# Reading the interface between a minibinder and UreE

The surface this binder covers on urease accessory protein UreE, from Prochlorococcus marinus, is built of strands and their neighbouring loops, with hydrophobic side chains set among polar and charged ones. The 86-residue minibinder meets it through helix 1, helix 4 and some loop residues.

Target sequence: MRMNKQIVVTDWIKEKPKLGSFLKLTLSSDERRILRGKRLTDCDQEIILQLPREGKLNDGDILSTNKSNFYVEIVAKKENLIEISSNSKIELIKTAYHLGNRHVELEIEEGILLTKSDYVIKNMLLNFKVNIKNTKKKFFPERGAHSHE

Starting binder: DILEIFAEELNEALLRRHRRGGLDDLVNVARRLGKSLPPRFRAEFERAVEEAAREARKEGDPNDAQLDFRERLFEFLIRLYEREQQ

Predicted starting complex, target first:
Amino acid sequence: MRMNKQIVVTDWIKEKPKLGSFLKLTLSSDERRILRGKRLTDCDQEIILQLPREGKLNDGDILSTNKSNFYVEIVAKKENLIEISSNSKIELIKTAYHLGNRHVELEIEEGILLTKSDYVIKNMLLNFKVNIKNTKKKFFPERGAHSHE
Amino acid sequence: DILEIFAEELNEALLRRHRRGGLDDLVNVARRLGKSLPPRFRAEFERAVEEAAREARKEGDPNDAQLDFRERLFEFLIRLYEREQQ
């Protein structure tokens, strides 16, 4: 009992080691913002995140632990999303503005917006000149630096 | 590299079994996968599996035992890999 029996996740590493035990941790967009606390890996192994508060967890991140040769690999969870599109660039921009004003998280890609599936958001979108469809994808929302959430 | 591929396969197989089986299931999976190694590594890996199993059985908590077994086994594989790179 000289070593901690818990797996404690402490830092990011730049290069994926050639060999090791890689524990996959599948996290939603919201969960990837939280850098401390207990988690269950995909194999139900308990781990403790103790990462610096200034970072965030990105899809594909490799994290080191207090156990030699044990690493955590972050996998972005596929989430139920609404894909928003329009043939009109200005209508898509207007839609992004209004959703942002309501503090709705958006992923912004060429020609489309993505947001978490939510019936309130779907109903609001009926008032805009956009097309919507349901999709299940990894979600990478834009981070507002000064949003009051 | 054959050891890199083997390590990846071993990791996936052990993690798939972690929550469903106890230590004995992990040991059996490791034994079976070890048979796919080139002959020059098989006996050495088999001894490493048995040693890791003996040490892991000393752990009182089942989850600690499985973690200890995996940790010891990958420590061995990494040492073997480093030796083969020299």

All structures and outcomes here are computed predictions, not experimental measurements. Each candidate is made from, and compared with, the best design so far, called the reference.

## Around the target's Ser21 and Asp44

Binder Asn11 hydrogen-bonds to target Ser21 and the Phe22 backbone. Binder Phe74 rests on target Gly20 and Ser21, and binder Tyr81 on target Lys18 and Leu19. Would glutamate in place of Asn11, glutamine in place of Phe74 and phenylalanine in place of Tyr81 make predicted binding worse or better?

Result: Far worse. The candidate cannot be placed on the target with confidence, and no single substitution can be blamed.

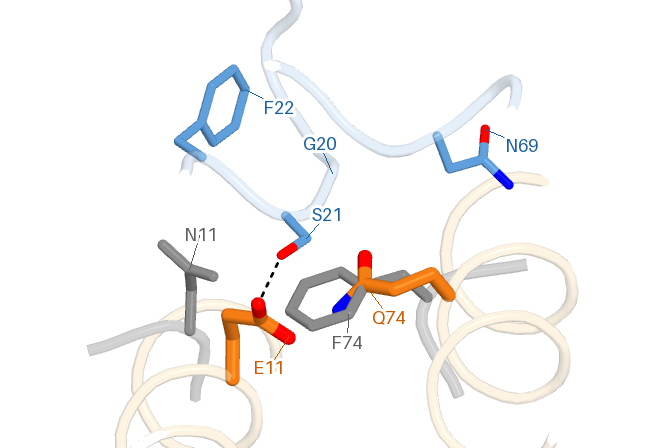
Glutamate in place of binder Asn11 and glutamine in place of Phe74 near target Gly20, Ser21 and Phe22, with old side chains gray, new ones orange and target residues blue. Dashes in these pictures mark polar contacts in a single prediction; the discussion ignores those that don't recur across predictions.

Binder Arg19, in a loop, lies against target Asp44. Is lysine in place of Arg19 harmful or helpful to the modelled complex?

Result: Neither; it is roughly neutral and is not kept. Lysine still touches Asp44 and adds a hydrogen bond to its backbone. Either long, positive side chain seems to suit this acidic spot.

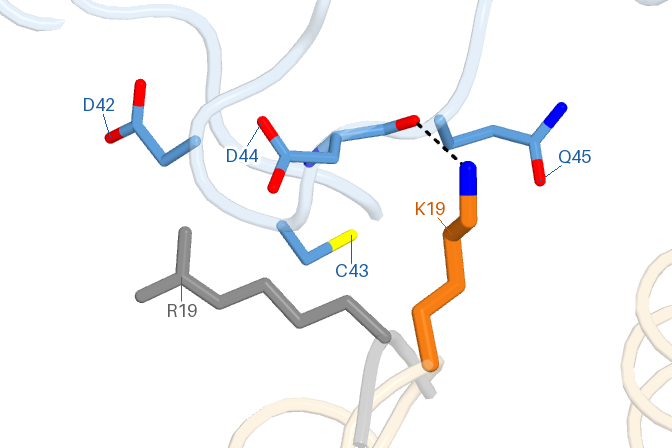
Lysine in place of binder Arg19, beside target Asp44.

Binder His18, in the same loop, touches and hydrogen-bonds to target Gln45. Does a candidate with serine in place of His18 outperform the reference in predicted binding?

Result: No, it underperforms. Serine contacts target Cys43 instead, and is probably too short to cover Gln45 as the ring does.

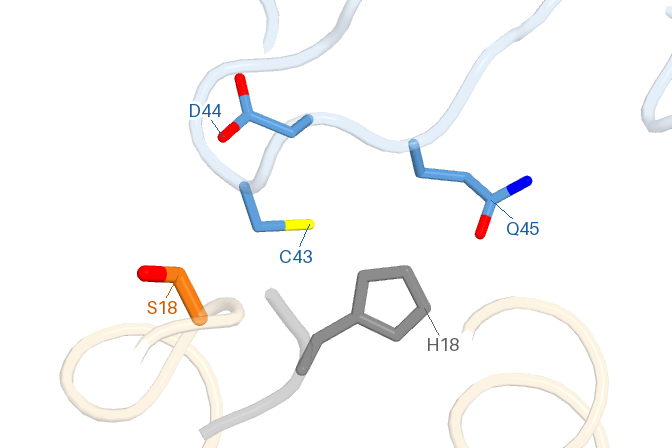
Serine in place of binder His18, with target Cys43, Asp44 and Gln45.

## The two helices and the strands beneath them

On helix 4, binder Leu67 sits against target Ile7 and Phe70, while binder Phe74 and Tyr81 cover the target from Lys18 to Ser21. Is predicted binding lost with aspartate in place of Leu67, glutamine in place of Phe74 and valine in place of Tyr81?

Result: Yes, it declines sharply, and no reliable arrangement of the complex emerges. Putting a charge against a hydrophobic patch while removing two aromatic rings plausibly spoils this face of the helix, though the effects cannot be separated.

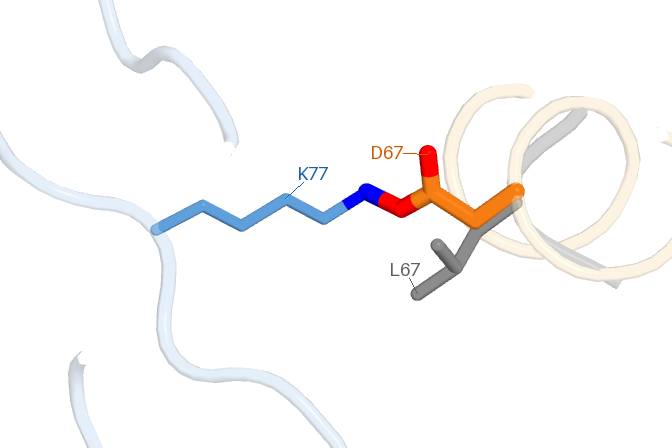
Aspartate in place of binder Leu67, with the old binder laid onto the new pose and target Lys77 drawn.

On helix 1, binder Asn11 makes its hydrogen bonds to target Ser21 and the Phe22 backbone. Is predicted binding impaired by threonine in place of Asn11?

Result: Yes, severely. This substitution alone leaves the binder's position uncertain. Threonine is also polar, but it is shorter and branches close to the backbone, so it probably cannot meet the target strand as asparagine does.

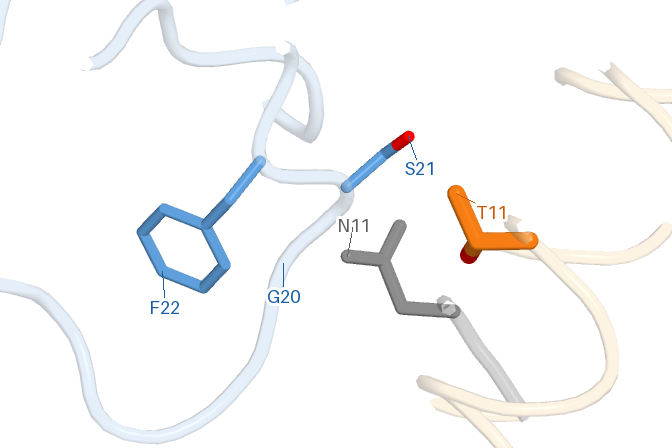
Threonine in place of binder Asn11, with target Gly20, Ser21 and Phe22.

Binder Arg70, on helix 4, hydrogen-bonds to target Gln45 and leans on target Phe70. Should tyrosine in place of Arg70 go into an affinity-maturation round?

Result: No; it is predicted to undermine binding. Tyrosine only grazes target Ser21 and Phe70, and Gln45 loses its hydrogen bonds from both this position and binder His18. A rigid ring seems a poor replacement for arginine's flexible, polar reach.

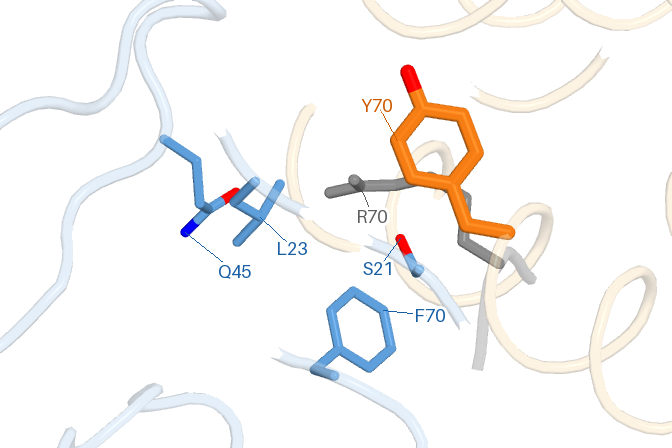
Tyrosine in place of binder Arg70, among target Ser21, Leu23, Gln45 and Phe70.

Further along helix 4, binder Ile78 touches target Leu19 and Asn69. Would threonine in place of Ile78 make modelled binding worse or better?

Result: Neither, so the starting design remains the reference. Threonine exchanges those contacts for a hydrogen bond to the Leu19 backbone, perhaps an even trade.

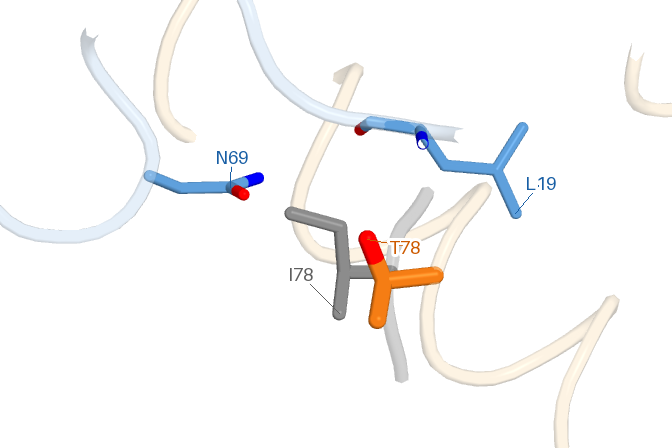
Threonine in place of binder Ile78, near target Leu19 and Asn69.

## The target's charged loops

Binder Glu4, on helix 1, touches target Lys18, while binder His18 and Arg19 meet target Gln45 and Asp44 respectively. Are isoleucine in place of Glu4, phenylalanine in place of His18 and lysine in place of Arg19 together harmful or helpful to the predicted complex?

Result: Helpful, and this candidate becomes the reference. Ile4 keeps the Lys18 contact, Phe18 covers Asp44 and Gln45, and Lys19 hydrogen-bonds to the Asp44 backbone. Binder Arg20 also gains a salt bridge with Asp44. Added nonpolar packing may explain the gain, since lysine alone is neutral, but no individual substitution can take the credit.

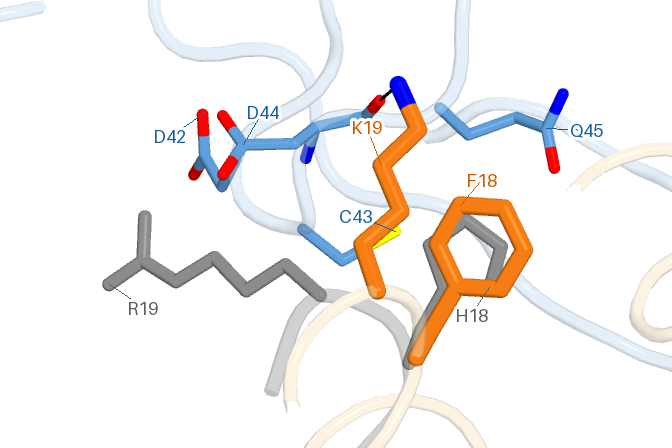
Phenylalanine in place of binder His18 and lysine in place of Arg19, beside target Asp44 and Gln45.

Binder Glu59, in a loop, forms a salt bridge with target Lys5. Is a candidate with tyrosine in place of Glu59 expected to bind better than the reference?

Result: No, it is on par, and Glu59 stays. Tyrosine touches target Met1 and Lys5 and hydrogen-bonds to Lys5 and the target's Arg2 backbone. Binder Asp68 takes up a salt bridge with Lys5, so the new contacts may simply replace what is lost.

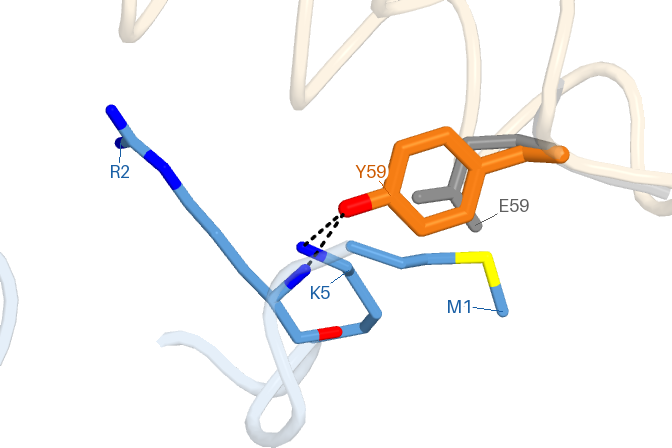
Tyrosine in place of binder Glu59, with target Met1, Arg2 and Lys5.

## The target's Lys18 to Phe22 stretch and its neighbours

Binder Ile78 still rests on target Leu19 and Asn69. Is predicted binding lost with aspartate in place of Ile78?

Result: No, it is gained, and Asp78 joins the reference. Aspartate touches only Asn69, while binder Leu77 now meets Leu19. A negative charge may suit this lysine-bearing surface, but Asp78 forms no salt bridge, and the contacts do not fully explain the gain.

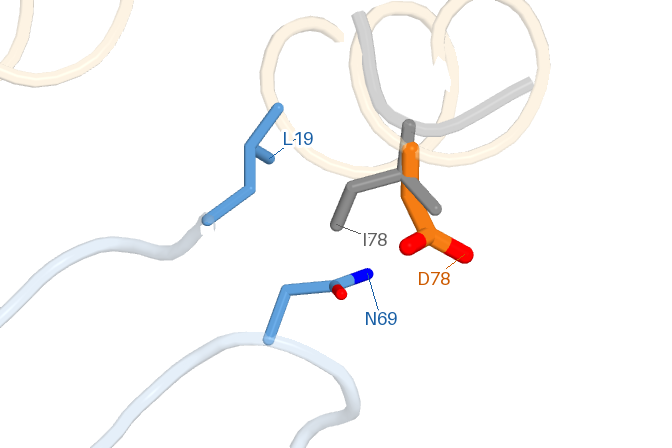
Aspartate in place of binder Ile78, near target Leu19 and Asn69.

Binder Asn11 retains its hydrogen bonds to target Ser21 and the Phe22 backbone. Is modelled binding impaired by aspartate in place of Asn11?

Result: No, it is slightly enhanced, and the substitution is carried forward. Aspartate keeps both bonds, and binder Arg70 gains one to Ser21. Unlike threonine or glutamate, aspartate closely matches asparagine in length and shape, which suggests that geometry matters most here.

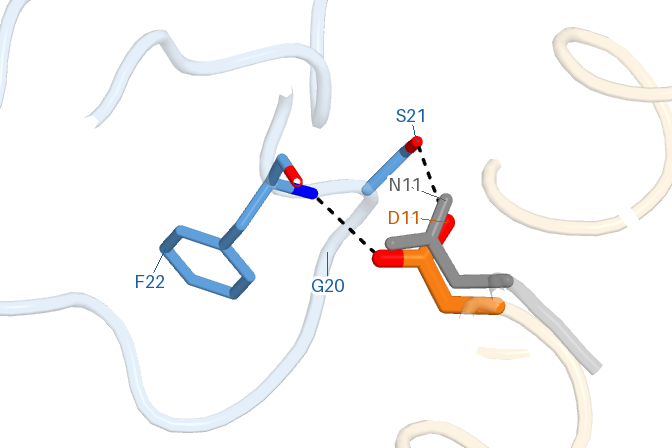
Aspartate in place of binder Asn11, with target Gly20, Ser21 and Phe22.

Binder Asp78 lies against target Asn69. Should threonine in place of Asp78 go into affinity maturation?

Result: Optional; predicted binding is about the same, and Asp78 stays. Threonine hydrogen-bonds to Asn69, while binder Leu77 loses contact with target Leu19. That threonine ties with isoleucine in one background and aspartate in another suggests a tolerant position, and cautions against crediting charge alone.

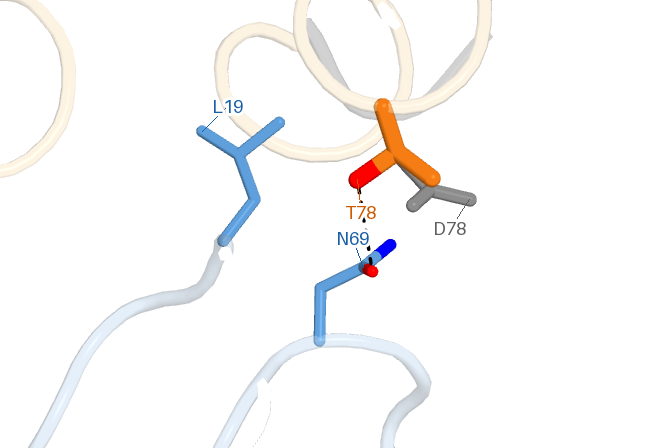
Threonine in place of binder Asp78, near target Leu19 and Asn69.

Binder Ile4 sits against target Lys18. Would tyrosine in place of Ile4 make computed binding worse or better?

Result: Worse. Tyrosine still touches Lys18, so the local contact does not explain the decline. Elsewhere, binder Leu67, Arg70 and Leu77 lose their links to target Ile7, Ser21 and Leu19 respectively, perhaps because the larger ring shifts the binder.

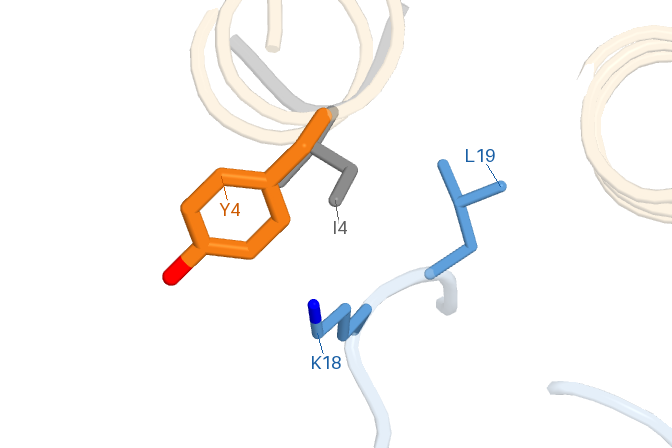
Tyrosine in place of binder Ile4, beside target Lys18 and Leu19.

Binder Arg70 hydrogen-bonds to target Ser21 and Gln45, binder Glu71 forms salt bridges with target Arg2 and Lys67, and both touch target Phe70. Binder Phe74 covers target Gly20 and Ser21. Are asparagine in place of Arg70, tryptophan in place of Glu71 and asparagine in place of Phe74 harmful or helpful to the modelled complex?

Result: Harmful, so the reference stands. Both asparagines hydrogen-bond to target Ser21, Asn74 to its backbone. Tryptophan touches target Met3 and Phe70 and bonds to the target's Ser68 backbone. These contacts may not repay the lost salt bridges and Arg70's bond to Gln45, though each substitution's share is unknown.

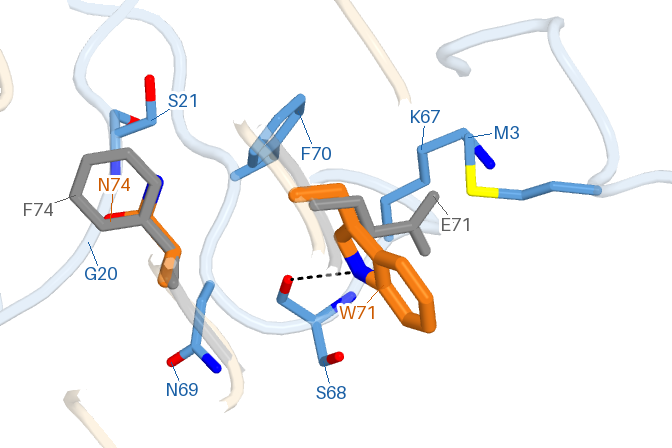
Asparagine in place of binder Phe74 and tryptophan in place of Glu71, among target Met3, Ser21, Ser68 and Phe70.

## The whole interface

The best design overall carries isoleucine in place of Glu4, aspartate in place of Asn11, phenylalanine in place of His18, lysine in place of Arg19 and aspartate in place of Ile78. It is predicted to bind far better than the start, with a confidently modelled interface.

Final binder: DILIIFAEELDEALLRRFKRGGLDDLVNVARRLGKSLPPRFRAEFERAVEEAAREARKEGDPNDAQLDFRERLFEFLDRLYEREQQ

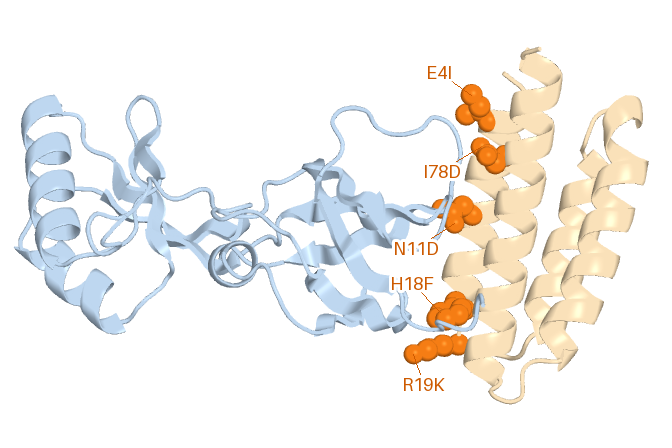
The final complex, with the target pale blue, the binder pale orange and side chains that differ from the start as orange spheres.

The predictions favor aspartate or asparagine at binder position 11, hydrogen-bonding to target Ser21 and the Phe22 backbone. In the binder loop, they favor a ring at 18 over target Gln45 and positive side chains at 19 and 20 beside target Asp44. Isoleucine suits binder position 4, against target Lys18.

On helix 4, they favor keeping Arg70 within reach of target Gln45. They also favor retaining binder Leu67 on the hydrophobic patch, Glu71 beside the target's positive charges, and aromatic rings at 74 and 81, although these four are varied only in combinations. Binder positions 59 and 78 appear more forgiving, with aspartate preferred to isoleucine at 78.

The predictions argue against threonine at binder position 11, serine at 18, tyrosine at 4 or 70, and stripping several of helix 4's hydrophobic or charged contacts at once.